Side-chain changes in a nanobody designed against a putative quinol monooxygenase

The starting design is a 124-residue nanobody that sits on a helical, largely acidic surface of its target, a putative quinol monooxygenase from Alphaproteobacteria. Every structure and outcome described here comes from computational prediction, and none from a binding experiment.

Target sequence: MLIAIVDFHVAAEDRQAAIDFLMDEAPAITAMPGNRGHRVVTNAGTDTHVGLIHEWETPDAFAAYLASPVFSRSGETLRPMMTAPPTSRRLVAEPHDDSAA

Starting design: DVQLVESGGGLVHPGGSLRLSCAASGRTFSIKIMGWFRQAPGKDREFVAAISLSSGYTYYADSVQGRFTISRDNDKNSVYLQMNSLKPEDTAVYYCAAMEFYGSPRVEENYDYWGRGTQVTVSS

The predicted pose of the binder on its target:
Amino acid sequence: MLIAIVDFHVAAEDRQAAIDFLMDEAPAITAMPGNRGHRVVTNAGTDTHVGLIHEWETPDAFAAYLASPVFSRSGETLRPMMTAPPTSRRLVAEPHDDSAA
Amino acid sequence: DVQLVESGGGLVHPGGSLRLSCAASGRTFSIKIMGWFRQAPGKDREFVAAISLSSGYTYYADSVQGRFTISRDNDKNSVYLQMNSLKPEDTAVYYCAAMEFYGSPRVEENYDYWGRGTQVTVSS
Repeated sequence: MLIAIVDFHVAAEDRQAAIDFLMDEAPAITAMPGNRGHRVVTNAGTDTHVGLIHEWETPDAFAAYLASPVFSRSGETLRPMMTAPPTSRRLVAEPHDDSAA
Repeated sequence: DVQLVESGGGLVHPGGSLRLSCAASGRTFSIKIMGWFRQAPGKDREFVAAISLSSGYTYYADSVQGRFTISRDNDKNSVYLQMNSLKPEDTAVYYCAAMEFYGSPRVEENYDYWGRGTQVTVSS
């Protein structure tokens, strides 16, 4: 499983517009082959942060998303609102079975 | 395309109230944010208020915060601006605007469609 974690900052007065955009695009992303999760998050204690957590079955599914028009439009919409370059962390993970724990 | 028609402008005394309306028609399903801008004679057009049609979240310029209230009626594709405690500096042509693609609500260049404007005059 691939987990992509994206964090970026916008002006405080623009944060809700960025959130609304990410929520509006979520159905298109969750319908893509291999998508297992899409969450929009914010850090408590700041009014400028927006975060995005994606879960993908495989790196190939994530690569197809990165090549999609949906991804291109997300960048075109969000980049002008960002006050600094975004960060993106991509982790390959195995589900940990701790049901006996 | 989208057409926007403002109404409700007029002449009022300082401290008075007016309610502006903006009705949208055409491809209204594509609109994400609607807002109001104003332009006084000899000045640049400035942001007044906006509302997200998906979330209902509202945005206000500092100069109108607490005096103006923006609201929406999605069934009628309309937004309203309740203007209370009006001052002479609120005198302007008020324009309704609509944004098809998300961007900063305060930046007029992000709005794709504009109404023709309605005059608001606050005078003794």

Residues are numbered sequentially along each chain, without an antibody numbering scheme. All three of the nanobody's binding loops reach the target. In CDR1, Lys32 forms a salt bridge with target Asp24. In CDR2, Ser52 and Ser55 hydrogen bond to target Asp20, Tyr57 rests against target Gln16, and Tyr59 hydrogen bonds to the backbone of target Ala17. In CDR3, Tyr102 lies across target Asp20, Phe21 and Asp24 and hydrogen bonds to the last of these. Further along that loop, Ser104 hydrogen bonds to target Asp14, while Pro105 and Arg106 lean on target Ala17 and Glu13, respectively. Each round alters the nanobody in the best design so far and is judged against that design.

Round 1. Changing tyrosine 59 to arginine, in CDR2, is predicted to be strongly deleterious. The tyrosine hydrogen bonds to the backbone of target Ala17, whereas the arginine variant cannot be placed on the target with confidence. A positive charge might seem well suited to an acidic surface, but arginine is flexible and costly to strip of water, and it probably cannot stand in for a rigid ring here. The starting design is retained.

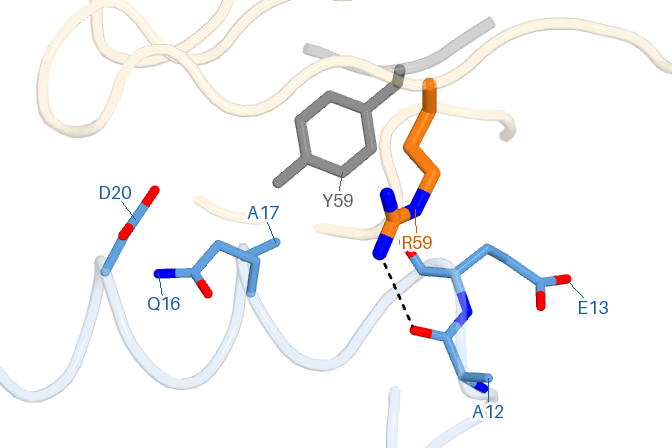
Tyrosine 59 to arginine near target Glu13, Gln16, Ala17 and Asp20, with the old side chain in gray, the new one in orange and target residues in blue, as in all the close-ups. The close-ups each come from a single predicted structure, whose polar contacts are dashed; the text counts only contacts that most of the models share.

Round 2. Changing tyrosine 57 to glutamine, also in CDR2, gives a design that ranks far worse. The tyrosine ring lies against target Gln16, and without it the model finds no reliable binding position. Glutamine could in principle hydrogen bond to another glutamine, but it offers much less flat surface, which may be what this contact depends on. Tyr57 stays.

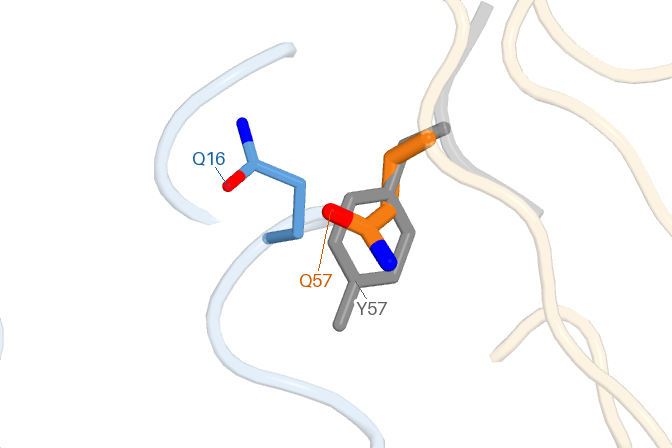
Tyrosine 57 to glutamine, shown with target Gln16.

Round 3. Two changes are made together, serine 54 to histidine in CDR2 and tyrosine 102 to histidine in CDR3, and the result is far inferior by the score. Ser54 only grazes target Asp20 and Asp24, while Tyr102 covers Asp20, Phe21 and Asp24 and hydrogen bonds to Asp24. The variant has no dependable placement. Shortening the well-connected tyrosine is a plausible cause, although the effects of the two histidines cannot be separated. Neither is kept.

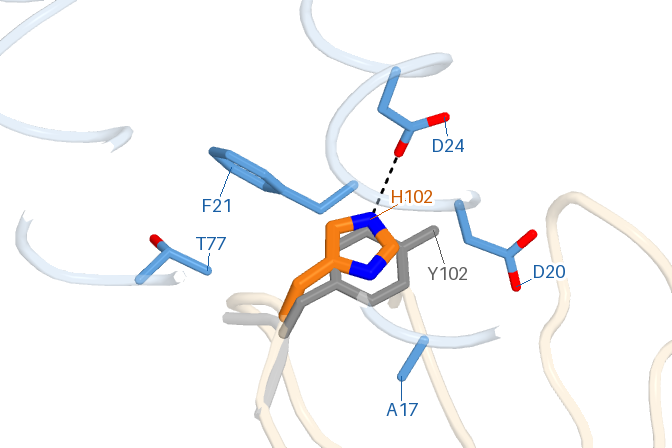
Tyrosine 102 to histidine, with target Ala17, Asp20, Phe21, Asp24 and Thr77.

Round 4. Changing tyrosine 59 to tryptophan is predicted to be highly beneficial. The hydrogen bond to the backbone of target Ala17 gives way to one with the backbone of Glu13, and the larger ring also settles against target Gln16 and Ala17. Tryptophan combines a hydrogen bond donor with a broad, rigid face, and Ala17 is small enough to let a ring approach the helix closely. This probably explains why it suits the position better than tyrosine or arginine. Elsewhere, nanobody Ser54 gains a hydrogen bond to target Asp24, while Lys32 loses its salt bridge to that residue. The Trp59 variant becomes the best design so far.

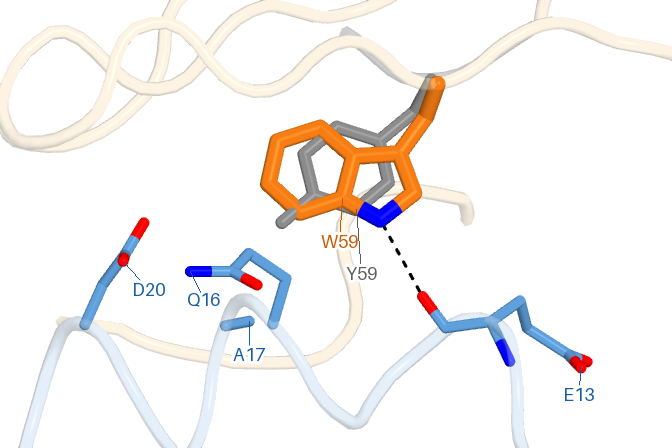
Tyrosine 59 to tryptophan, with target Glu13, Gln16, Ala17 and Asp20.

Round 5. Changing tyrosine 57 to glutamine, now with Trp59 present, ranks far worse. As in round 2, removing the ring that rests on target Gln16 leaves the complex without a trustworthy arrangement. Nanobody Trp59 also touches Gln16, but it apparently cannot make up for the missing tyrosine. The change is discarded.

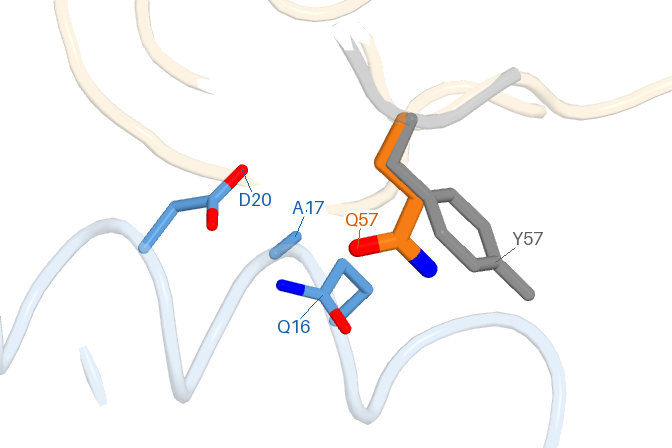
Tyrosine 57 to glutamine, overlaid on the earlier design's pose beside target Gln16, Ala17 and Asp20.

Round 6. With serine 54 changed to tryptophan, the design is superior by the score. The serine's hydrogen bond to target Asp24 is exchanged for packing across Asp20, Met23 and Asp24, and the salt bridge from nanobody Lys32 to target Asp24 returns. These target residues lie on neighbouring turns of a helix, and methionine offers a nonpolar surface among the acids. Covering that patch, perhaps together with the restored salt bridge, seems to outweigh the lost hydrogen bond. Trp54 joins Trp59 in the best design so far.

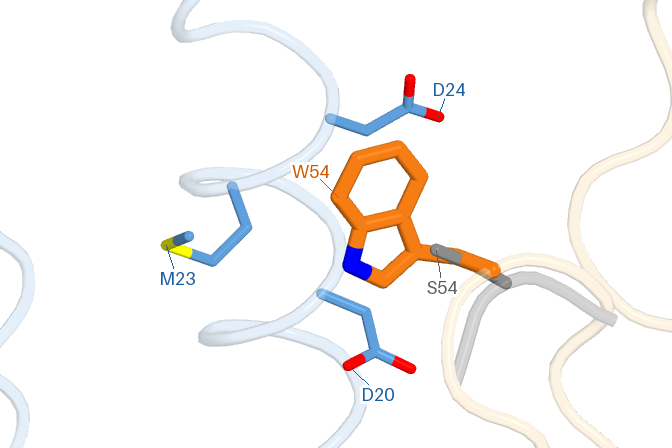
Serine 54 to tryptophan, with target Asp20, Met23 and Asp24.

Round 7. Changing serine 52 to histidine, in CDR2, is predicted to be very harmful. Ser52 hydrogen bonds to target Asp20, and the histidine variant yields no convincing complex. Histidine can also donate a hydrogen bond, but its ring needs far more room than a hydroxyl. With nanobody residues 54, 55 and 102 already gathered around the same aspartate, that room is probably lacking. Ser52 is kept.

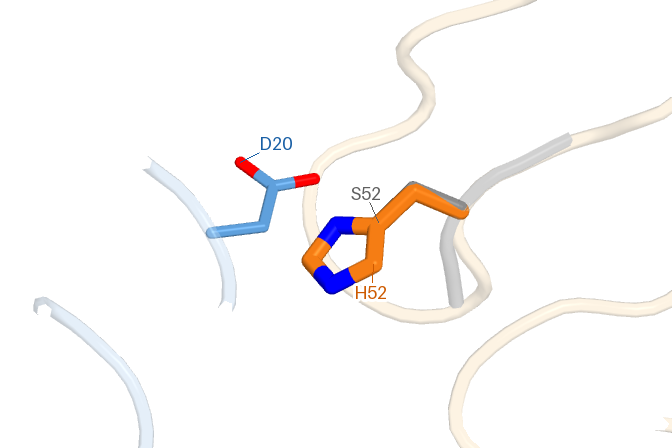
Histidine in place of serine 52, superimposed on the earlier design's pose next to target Asp20.

Round 8. Changing tyrosine 57 to methionine makes the design far inferior by the score. The tyrosine's contact with target Gln16 has no identifiable replacement, because the variant's position is too uncertain to read. Methionine is nonpolar and fairly long, so the result suggests that hydrophobicity alone is insufficient and that the ring's shape or rigidity matters. The tyrosine remains.

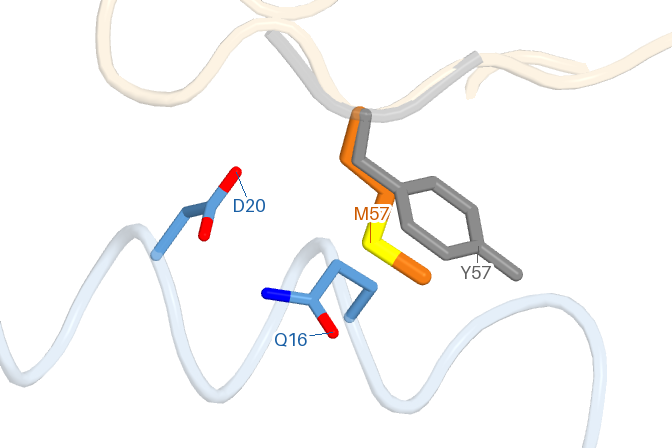
Tyrosine 57 to methionine, laid over the earlier design's pose with target Gln16 and Asp20.

Round 9. The change of serine 52 to glutamate ranks far worse. A hydroxyl that hydrogen bonds to target Asp20 is replaced by a carboxylate, and the model no longer settles on a binding mode. Glutamate normally cannot donate that bond and would be expected to repel the aspartate. Like histidine, it is also larger than serine, so crowding may contribute in both cases. It is not adopted.

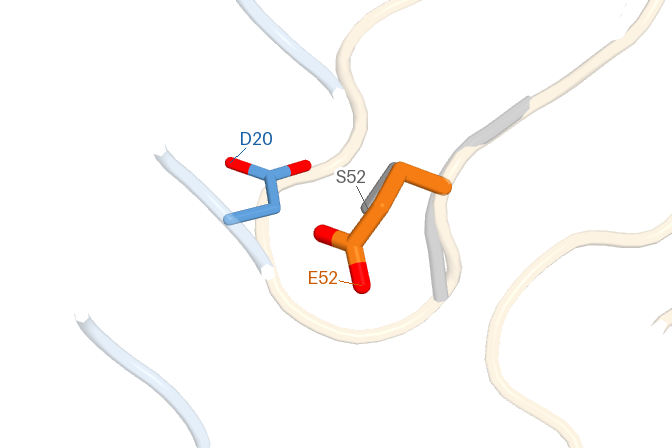
Serine 52 to glutamate, placed on the earlier design's pose beside target Asp20.

Round 10. Changing glycine 103 to arginine, in CDR3, is predicted to be neutral. Glycine makes only glancing contact with target Ala17 and Met81, and the same is true of arginine. The long, flexible side chain is presumably accommodated toward the solvent, where it neither obstructs the interface nor finds an acidic partner. The best design so far keeps Gly103.

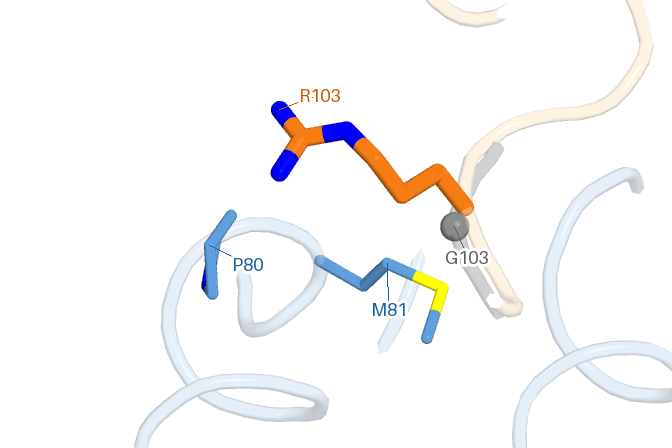
Glycine 103 to arginine, with target Pro80 and Met81.

Round 11. Tryptophan 54 to tyrosine in CDR2, combined with phenylalanine 101 to arginine in CDR3, is predicted to be helpful. Tyr54 covers target Asp20, Met23 and Asp24 as the tryptophan does. Phe101 has no persistent contact with the target, whereas Arg101 forms a salt bridge with target Glu76, on a helical stretch away from the main contacts. That added pairing is a plausible source of the gain, but neither change is tested alone against this design, so the credit cannot be assigned. Both are carried forward.

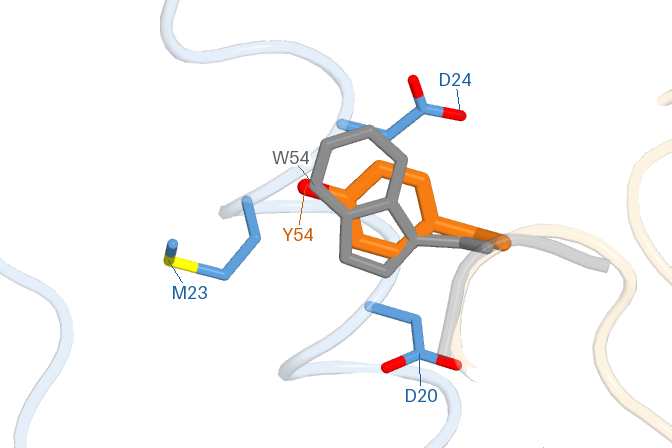
Tryptophan 54 to tyrosine, with target Asp20, Met23 and Asp24.

Round 12. Isoleucine 33 to valine in CDR1, together with proline 105 to tryptophan in CDR3, ranks far worse. Ile33 brushes target Ala17, and the shorter valine has no steady contact. Pro105 rests on Ala17, while Trp105 spreads over both Gln16 and Ala17. Nanobody Trp59 meanwhile loses its packing on those same residues and its hydrogen bond to the backbone of target Glu13, and is left simply leaning on Glu13. The two tryptophans appear to compete for one patch, although a contribution from Val33 cannot be excluded. Both changes are dropped.

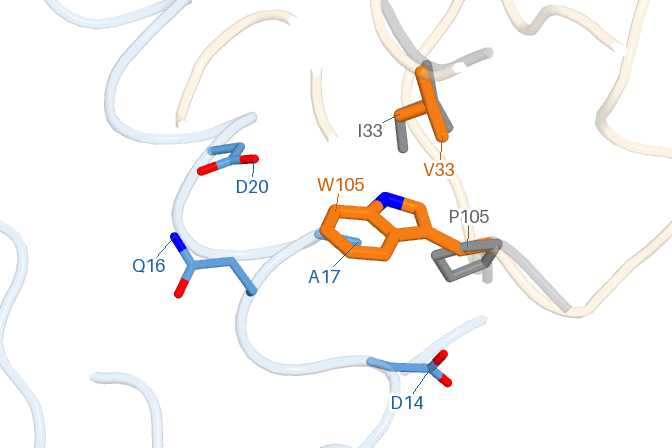
Proline 105 to tryptophan and isoleucine 33 to valine, with target Asp14, Gln16, Ala17 and Asp20.

Round 13. Changing glycine 103 to isoleucine is predicted to be deleterious. Where glycine only skims target Ala17 and Met81, isoleucine makes a definite contact with Met81, but nanobody Pro105 loses its hold on target Ala17. Size alone is an unlikely explanation, since arginine is tolerated in round 10. Isoleucine branches close to the backbone and may shift the loop, so that a reasonable nonpolar contact comes at the expense of an existing one. Gly103 is retained.

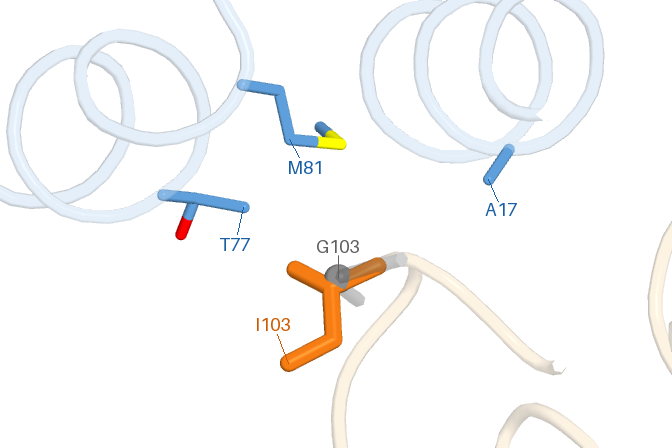
Glycine 103 to isoleucine, with target Ala17, Thr77 and Met81.

Round 14. Changing arginine 101 to histidine is predicted to be harmless, with no clear gain. The salt bridge to target Glu76 is replaced by a hydrogen bond to target Arg73. This part of the target appears to accept more than one polar partner, so the salt bridge itself is not essential to the ranking. Arg101 stays in the best design so far.

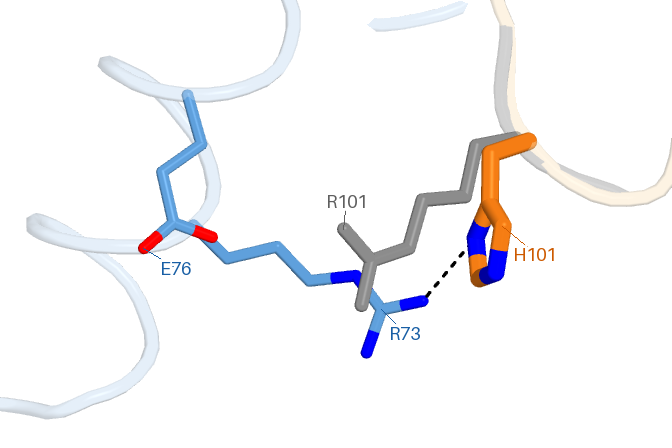
Arginine 101 to histidine, with target Arg73 and Glu76.

Round 15. Serine 55 to aspartate in CDR2, paired with tyrosine 102 to phenylalanine in CDR3, is far inferior by the score. Ser55 hydrogen bonds to target Asp20, and Tyr102 adds a hydrogen bond with Asp24 to its packing on Asp20, Phe21 and Asp24. No credible complex is obtained for the variant. Aspartate would put a negative charge beside Asp20, and phenylalanine keeps the ring but lacks the hydroxyl. Either change, or both, could be responsible, and neither is kept.

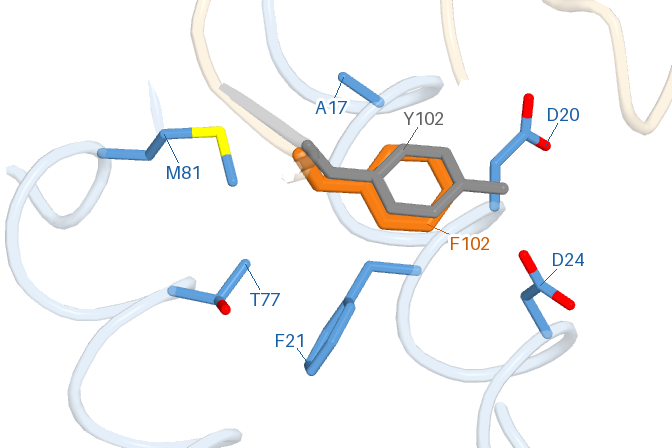
Tyrosine 102 to phenylalanine, overlaid on the earlier design's pose among target Ala17, Asp20, Phe21, Asp24, Thr77 and Met81.

Round 16. Changing tyrosine 57 to glutamate ranks worse. Glutamate still lies against target Gln16, but presents less surface than the ring, which may account for the decline. The contacts do not explain why it fares less badly than the similarly shaped glutamine. Tyr57 is retained.

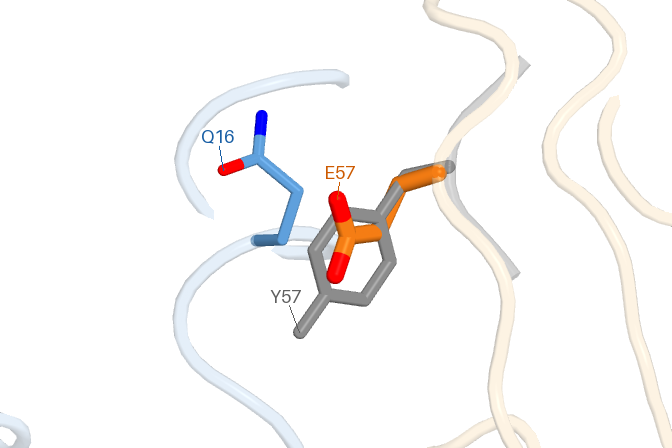
Tyrosine 57 to glutamate, shown with target Gln16.

Round 17. Changing tyrosine 57 to leucine is predicted to be strongly harmful. With the ring gone from target Gln16, the nanobody's placement again becomes uncertain. Leucine is nonpolar, but shorter than tyrosine and not flat. Taken with glutamine, methionine and glutamate, it suggests that the position favors tyrosine's aromatic face, though a role for the hydroxyl is untested. The change is discarded.

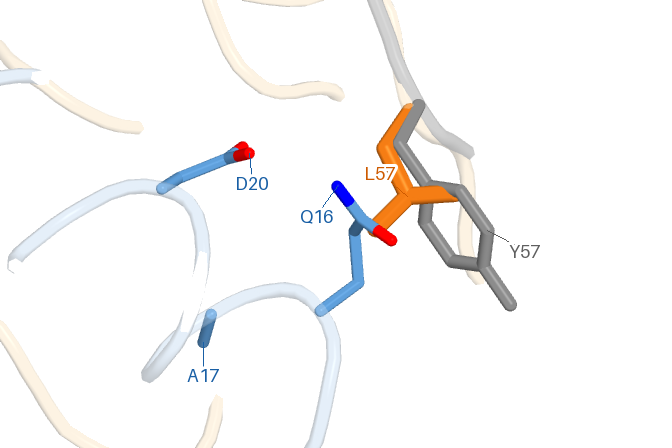
Tyrosine 57 to leucine, superimposed on the earlier design's pose with target Gln16, Ala17 and Asp20.

The best design overall is the one from round 11. It differs from the start by serine 54 to tyrosine, tyrosine 59 to tryptophan and phenylalanine 101 to arginine. It ranks far better than the starting design, and its interface is predicted with confidence.

Final design: DVQLVESGGGLVHPGGSLRLSCAASGRTFSIKIMGWFRQAPGKDREFVAAISLYSGYTWYADSVQGRFTISRDNDKNSVYLQMNSLKPEDTAVYYCAAMERYGSPRVEENYDYWGRGTQVTVSS

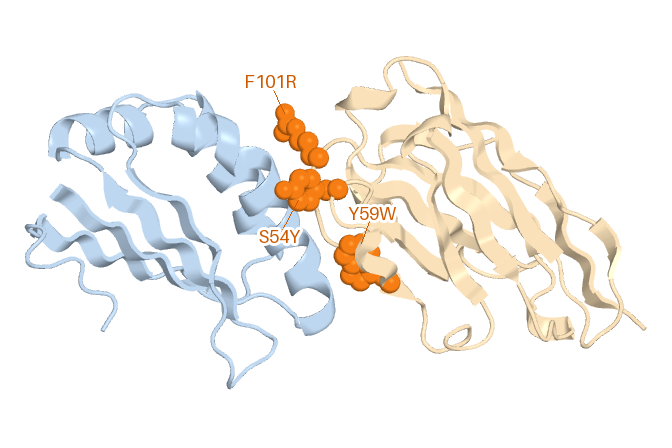
The whole final complex, with the target in pale blue, the nanobody in pale orange and the side chains that differ from the start as orange spheres.

Against this target, the predictions favor a binder that lays aromatic rings along the helical surface from Glu13 to Asp24 and supplies hydrogen bond donors to its acids. On the nanobody, this means tryptophan at 59 over target Gln16 and Ala17, tyrosine at 57 against Gln16, and tyrosine or tryptophan at 54 over Asp20, Met23 and Asp24. Tyrosine at 102 and serine at 55 are best preserved, although each is only altered alongside another change. Position 52 favors a small donor, serine, for target Asp20. Lys32 pairs with target Asp24 and Ser104 with Asp14, and Arg106 rests on Glu13, but none of these is varied. Position 101 accepts arginine or histidine, facing target Glu76 or Arg73.

The predictions disfavor the non-aromatic replacements tried at nanobody positions 57 and 59, and bulk or negative charge at 52, next to target Asp20. They also caution against isoleucine at 103 and probably a large ring at 105, where a new contact comes with the loss of a neighbouring residue's packing on target Ala17.